# Side-chain edits in a minibinder against a thioredoxin-family protein

A loop phenylalanine, immediately ahead of a cysteine, is the most distinctive residue of this site on a thiol-disulfide isomerase/thioredoxin. The structures and binding effects described here were computed rather than measured, and may be mistaken.

Target sequence: MRQQPDGTGGARLDPTALGIGALGRRATLVQFSSAFCQPCRATRRILHEVSAMVAGVGHAEIDAEEHLGLVRELDIVRTPAVLVLDAAGREVGRAYGQPRTADVIAALGAAVAEGEEGEEGDPADGGGGAARAASPDSAPPPRD

Starting 80-residue minibinder: SIYEFAMLSMSADEFTAFLRKQTAGMTKDQVTDLMIELLGGEIDFSPADLKEQAPGIPVGELKDEFVFYMNFKRERRLRQ

In silico complex, binder last:
Amino acid sequence: MRQQPDGTGGARLDPTALGIGALGRRATLVQFSSAFCQPCRATRRILHEVSAMVAGVGHAEIDAEEHLGLVRELDIVRTPAVLVLDAAGREVGRAYGQPRTADVIAALGAAVAEGEEGEEGDPADGGGGAARAASPDSAPPPRD
Amino acid sequence: SIYEFAMLSMSADEFTAFLRKQTAGMTKDQVTDLMIELLGGEIDFSPADLKEQAPGIPVGELKDEFVFYMNFKRERRLRQ
Repeated sequence: MRQQPDGTGGARLDPTALGIGALGRRATLVQFSSAFCQPCRATRRILHEVSAMVAGVGHAEIDAEEHLGLVRELDIVRTPAVLVLDAAGREVGRAYGQPRTADVIAALGAAVAEGEEGEEGDPADGGGGAARAASPDSAPPPRD
Repeated sequence: SIYEFAMLSMSADEFTAFLRKQTAGMTKDQVTDLMIELLGGEIDFSPADLKEQAPGIPVGELKDEFVFYMNFKRERRLRQ
């Protein structure tokens, strides 16, 4: 929801360094897994299903044992580790162990809400883009 | 045990070297048994998965897994 429990400062993850093709448009669920980890399989299914239900959400799985440099850099201390990245690739949430589906959905909601400016903005408040265009205030983003 | 003492008293690099030294002459069965003994209570480790997969894993690779999991455990213990 707010700050990740362990990540200090909202580290940004580069999809190339993660070995994934691209970040999800709205958020990305990143899972670190290891070989002898029964909850990792259940976590994979949960994250896959959630990412399929929510538009613009990607899911990537990283084999921690093949990416020890990244594991150390991100201070991953347990598997499964689930990281929630916003649209810019910044870590906005982290959990260890098999998550509950509801907790994943809630964390995605928070991540998407923090990227509200990246969501389609407001229509110009006082007029089609022309009416308020004289002012760089693209209108306060109302809810529409 | 000597592993718990080393875990809490050595640096990460020293602990890794210690683990490598302790397992250098072990067979796959010995490494498997040690992993179950030291890691069997950890939520991120499944003794059942280890037993199922170990026969198909070279012993050197299994030792790499042991080092990996023991360093995870060390990090968790030091955070307490």

Each trial edited the running best and was compared with it. Edits were carried forward only where stated.

## 1. F68L

Binder F68, in helix 5, had no assignable contacts, because the starting design could not be placed reliably. F68L improved predicted affinity and became the running best. The leucine rested against target A64, E65, L68 and V71, suggesting that this helical patch accommodated a branched aliphatic group better than a ring.

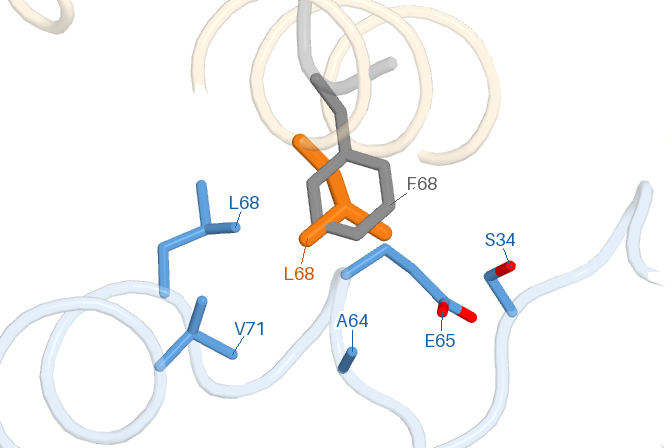
F68L beside target A64, E65, L68 and V71, with the old side chain gray, the new orange and target residues blue. Dashes in these pictures mark polar contacts in a single prediction; the text counts only contacts that most of the models share.

## 2. E65K

Binder E65, in helix 5, hydrogen-bonded to the target's A35 backbone and touched A35, F36 and the like-charged E65. In the E65K variant, the modelled hold was weaker. No dependable placement emerged; lysine may have sacrificed the backbone bond for little electrostatic return.

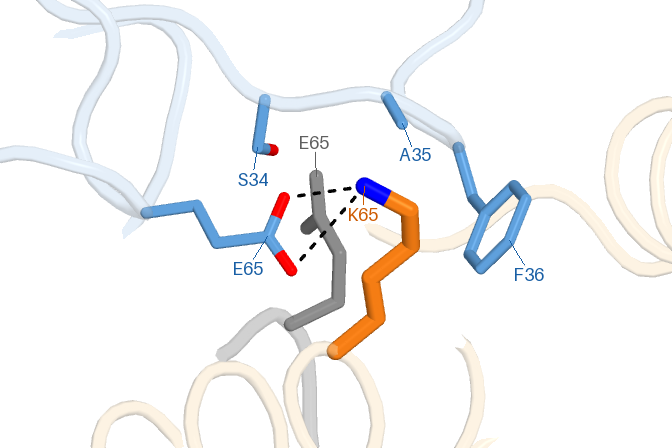
E65K beside target A35, F36 and E65.

## 3. F72D

Binder F72, also in helix 5, lay along the target loop from I76 to T79. For predicted binding, F72D was highly detrimental. The binder's position became uncertain, probably because a short carboxylate was costly to bury and could not replace the ring's packing.

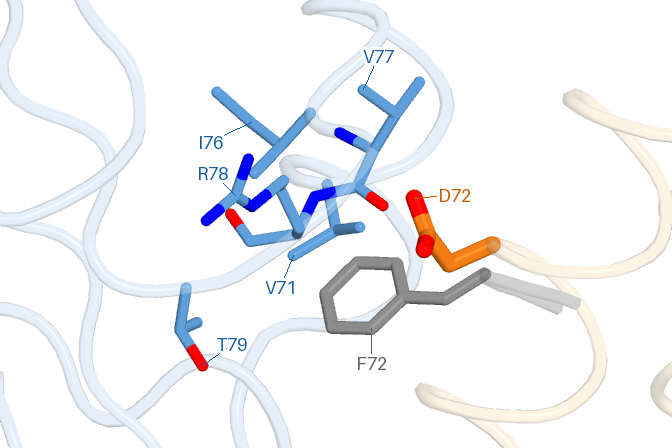
F72D, superimposed on the earlier pose, beside target I76 to T79.

## 4. I43P

Binder I43, in a loop, made no lasting target contact. With I43P introduced, the computed verdict was essentially no change. Proline likewise found no steady partner, and the loop apparently tolerated its rigidity.

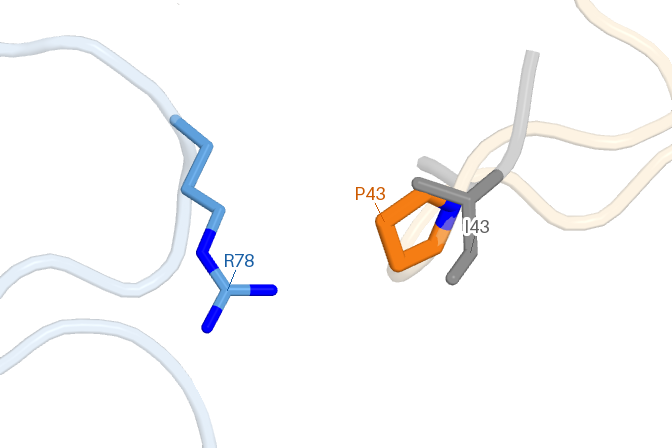
I43P beside target R78.

## 5. E75S

Binder E75, in helix 5, sat near the like-charged target D75. E75S left predicted affinity about as it was. Serine touched target V77, but neither this contact nor removing the charge seemed to matter much.

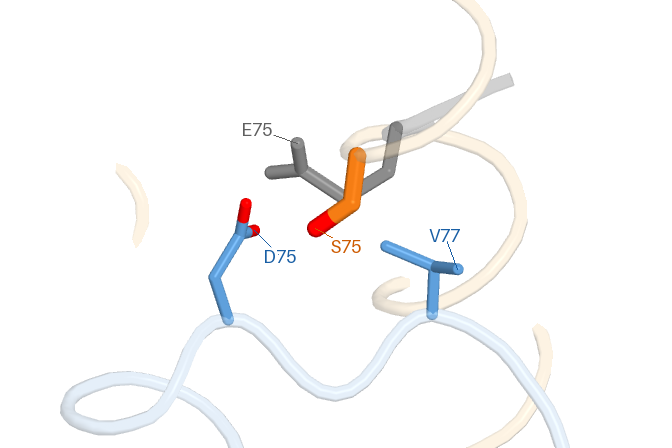
E75S beside target D75 and V77.

## 6. F45Y

Binder loop residue F45 leaned against target F36. The F45Y variant was expected to hold the target less firmly. It gave no reliable complex, perhaps because the added hydroxyl was poorly suited to a nonpolar contact.

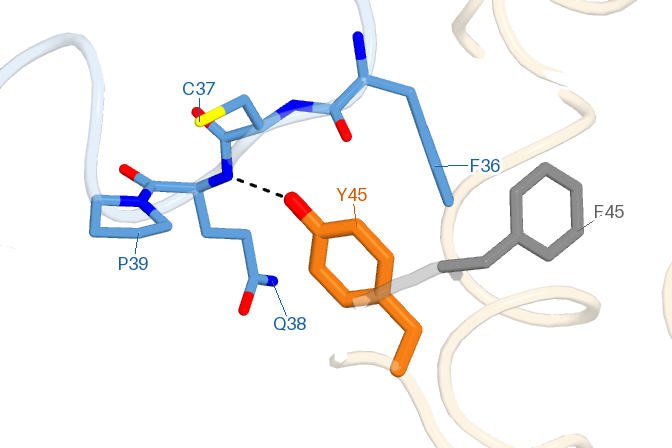
F45Y beside target F36 to P39.

## 7. F72L

This edit replaced the binder ring covering target I76 to T79. In the model, F72L was highly beneficial to binding, and it joined the running best. Leucine touched only target V77 and R78, and binder V67 lost target L68, but binder I43, D44 and R76 gained packing against target R78, T79 and V77, respectively. The smaller side chain plausibly let its neighbours settle closer.

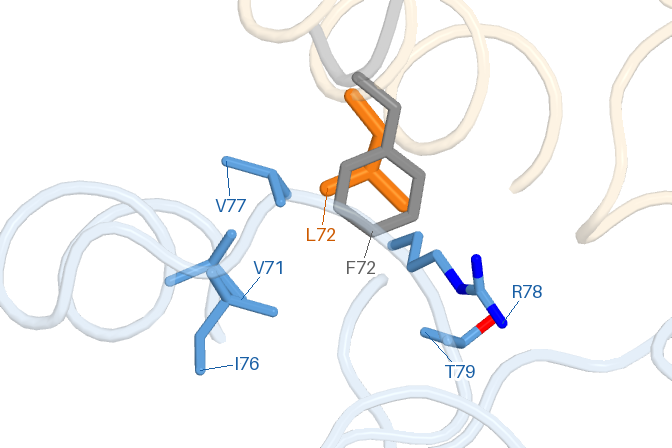
F72L beside target V71 and I76 to T79.

## 8. L68F

Binder L68 now contacted target S34, A64, E65 and L68. With phenylalanine restored, the prediction was severe impairment. The complex became ill-defined, again suggesting that the ring fitted this patch poorly.

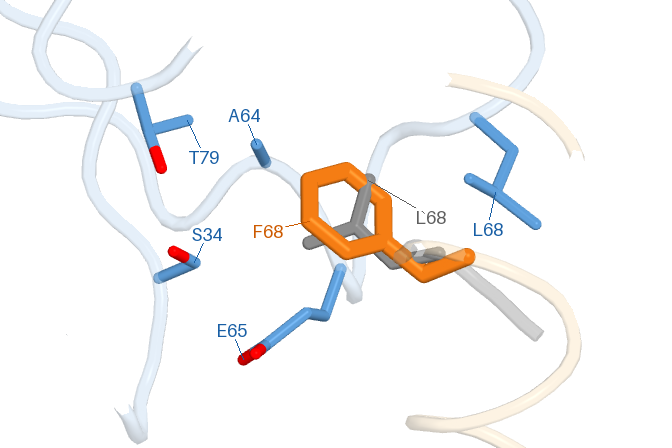
L68F beside target S34, A64, E65 and L68.

## 9. D49K/R76P

Binder D49, in helix 4, touched target F36 and formed a salt bridge with R41; binder R76, in helix 5, touched target V77 and hydrogen-bonded to its backbone. D49K/R76P greatly weakened predicted affinity, leaving no trustworthy placement. Charge reversal or helix disruption by proline could have been responsible, but the edits were not separated.

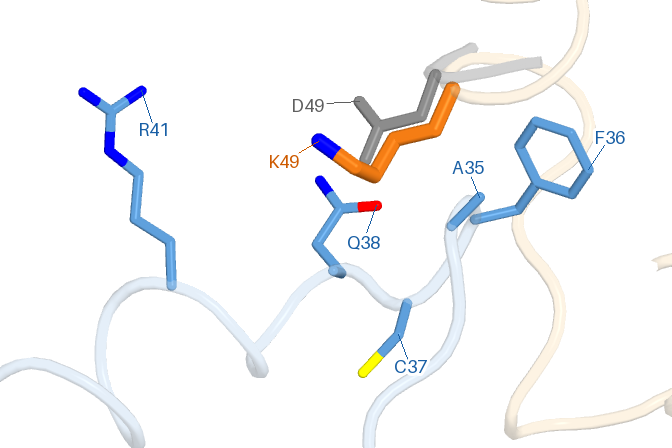
D49K beside target F36 and R41.

## 10. D13E/R76E

Binder D13, in helix 2, formed a salt bridge with target R72, while binder R76 bonded to the target's V77 backbone. In the D13E/R76E variant, the computed hold was much weaker and the docking uncertain. The longer acid at 13 may have misaligned the bridge, or glutamate at 76 forfeited the hydrogen bond, or both.

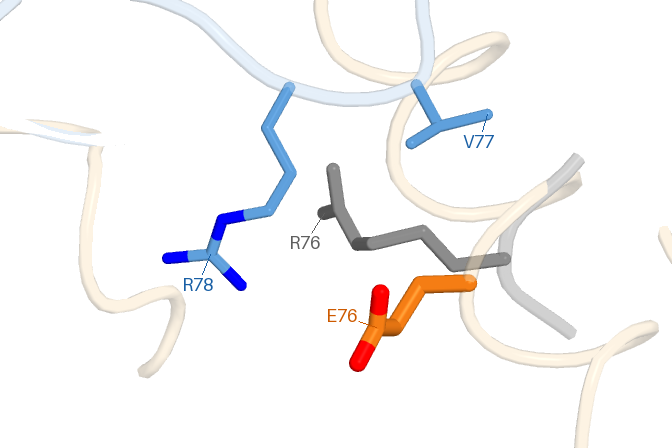
R76E beside target V77 and R78.

## 11. E65K

Binder E65 still bonded to the target's A35 backbone, alongside F36 and E65. As far as predicted binding went, E65K was strongly detrimental in this background. No settled arrangement appeared, suggesting again that opposite charge alone was insufficient.

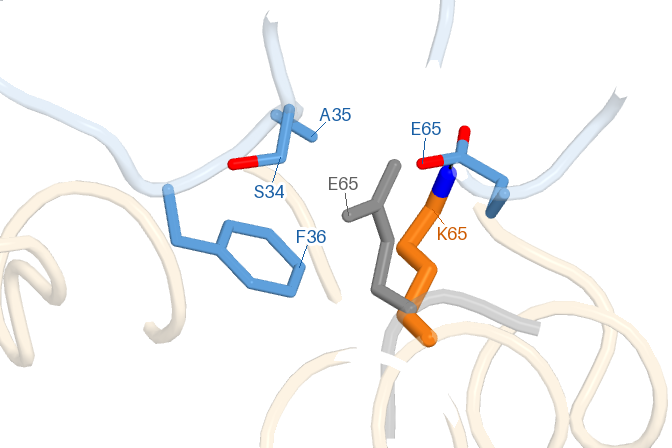
E65K beside target S34, A35, F36 and E65.

## 12. D13Q/L50I

Binder D13 paired with target R72, and binder L50, in helix 4, pressed against target F36. Introducing D13Q/L50I brought a large predicted impairment, without an interpretable interface. Neutralizing the acid would remove the salt bridge, while β-branching might disturb packing around F36; neither effect was isolated.

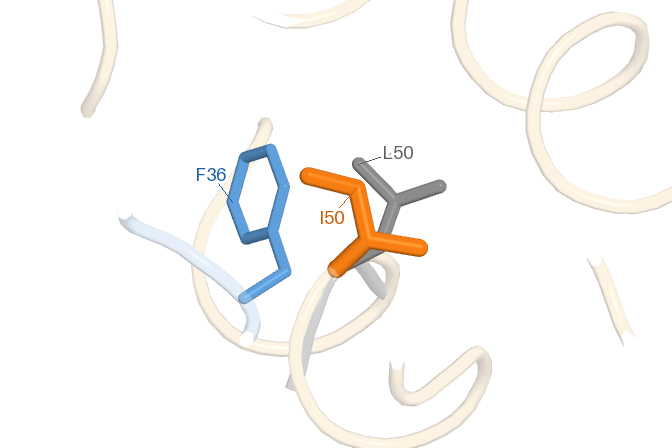
L50I, superimposed on the earlier pose, beside target F36.

## 13. E65S/L72M

Binder E65 contacted target A35, F36 and E65, and binder L72 touched target V77 and R78. E65S/L72M greatly improved predicted affinity, and both edits entered the running best.

Serine gave up the A35 bond but hydrogen-bonded to target E65, while methionine spanned I76 to T79. Binder D44 exchanged packing on target T79 for a salt bridge with R78, and binder L68 reached target V71. Binder Y69 left target F36 and bonded to the A35 backbone instead. Relief of charge repulsion and methionine's flexible reach may both have contributed.

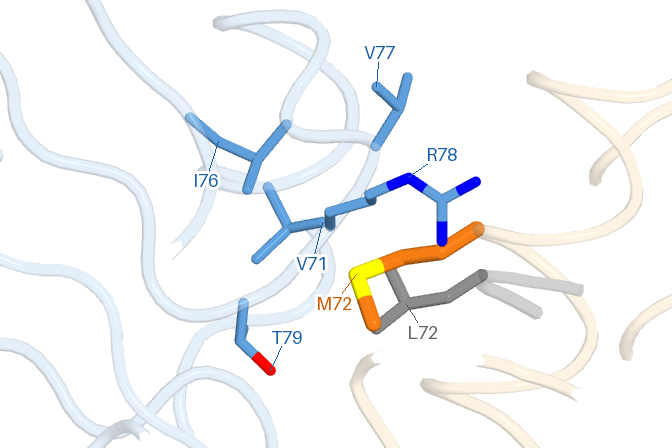
L72M beside target V71 and I76 to T79.

## 14. S65K

Binder S65 touched target F36 and hydrogen-bonded to target E65. The S65K variant had a far weaker modelled hold and no clear binding position. Lysine had now fared worse than both glutamate and serine, perhaps being too long for this space.

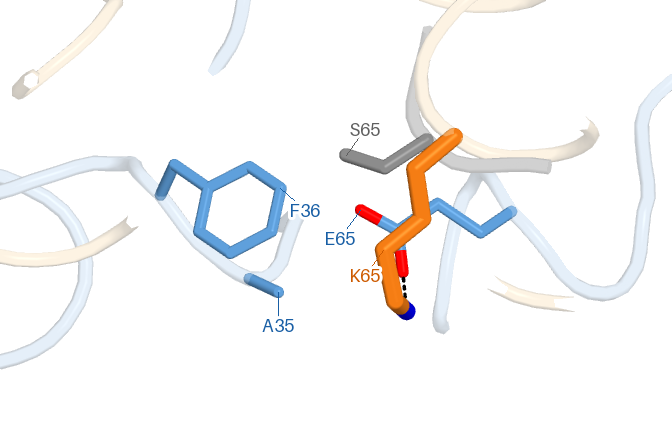
S65K beside target A35, F36 and E65.

## 15. L68F

Binder L68 nestled against target A64, E65, L68 and V71. For expected binding, L68F was very harmful. The ring touched target S34 instead of V71, and binder S65, Y69 and M72 lost packing against target E65, S34 and I76, respectively. Although binder D49 regained its bridge to target R41, the extra bulk seemingly unsettled helix 5.

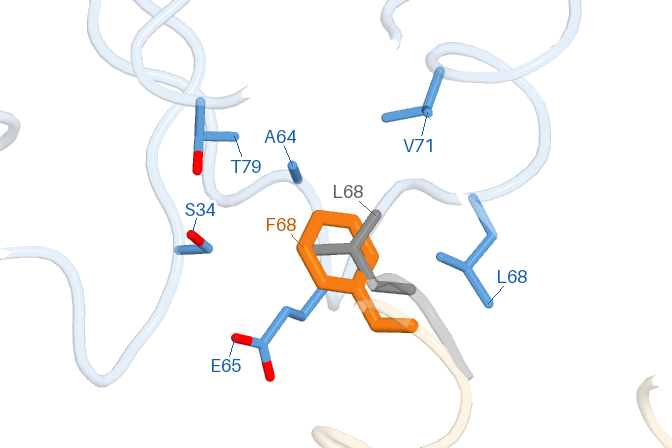
L68F beside target S34, A64, E65, L68 and V71.

## 16. D44A

Binder loop residue D44 formed a salt bridge with target R78 and hydrogen-bonded to the T79 backbone. With D44A, the computed verdict was a major impairment. Alanine touched target P39 and binder A12 reached target R72, but binder D49 and M72 lost target F36 and I76, respectively. The carboxylate had probably anchored this loop.

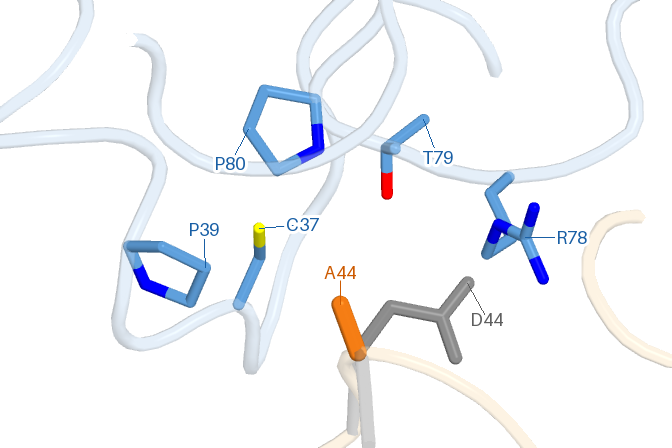
D44A beside target P39, R78 and T79.

## 17. R76L

Binder R76 bonded to the target's V77 backbone and lay against V77 and the like-charged R78. R76L weakened predicted affinity. Leucine only grazed V77, although binder A12 gained contact with target R72. Arginine's reach and hydrogen bond apparently outweighed any repulsion.

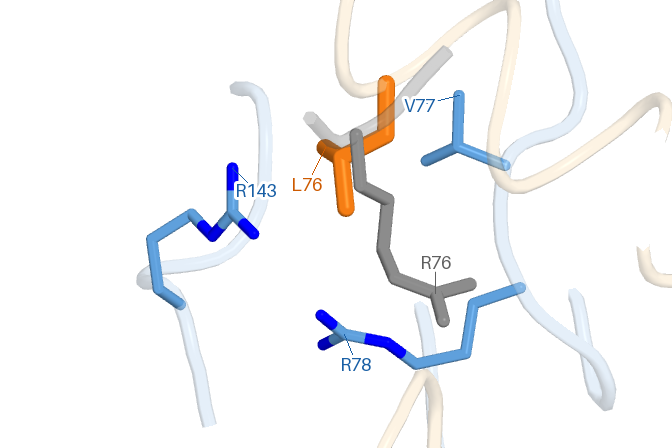
R76L beside target V77 and R78.

## 18. L68R

Binder L68 occupied the patch formed by target A64, E65, L68 and V71. In the L68R variant, the predicted hold was much weaker. The binder could not be positioned with confidence, probably because a long, charged side chain suited this spot poorly despite nearby acids.

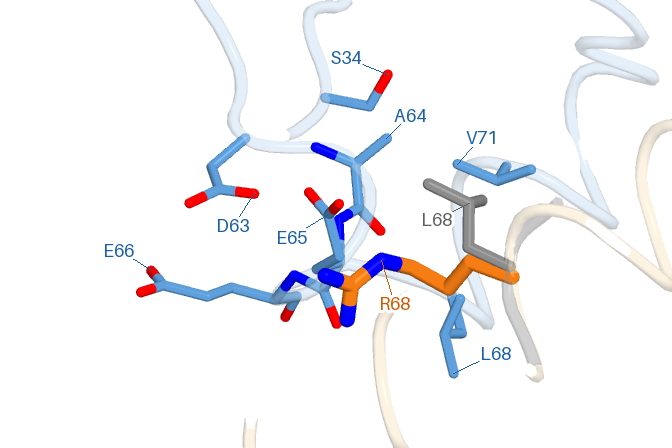
L68R, superimposed on the earlier pose, beside target A64, E65, L68 and V71.

## The final design and the target's preferences

The overall best was the design from trial 13, which carried E65S/F68L/F72M relative to the start. It was predicted to bind far better, through a confidently modelled interface.

Final sequence: SIYEFAMLSMSADEFTAFLRKQTAGMTKDQVTDLMIELLGGEIDFSPADLKEQAPGIPVGELKDSFVLYMNMKRERRLRQ

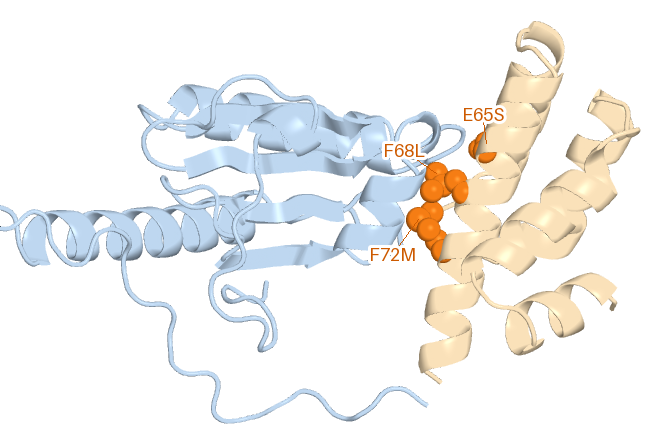
The final complex, with the target pale blue, the binder pale orange and side chains that differ from the start as orange spheres.

The predictions favored a largely nonpolar enclosure for target F36, supplied by binder M35, F45, L50, I57 and L62 together with D49, Q53 and a backbone hydrogen bond from S46. Along helix 5, they favored leucine at 68 against the target's helical patch, and a small hydrogen-bonding serine at 65 combined with flexible methionine at 72. Around this core, they preferred aspartate at 44 facing target R78 and T79, and arginine at 76 reaching the V77 backbone. Binder D13 and R79 added salt bridges to target R72 and D75, though neither was tested alone.

The binder substitutions to avoid, according to the models, were phenylalanine or arginine at 68, lysine at 65, aspartate at 72, tyrosine at 45, and replacements that removed the polar contacts at 44 or 76.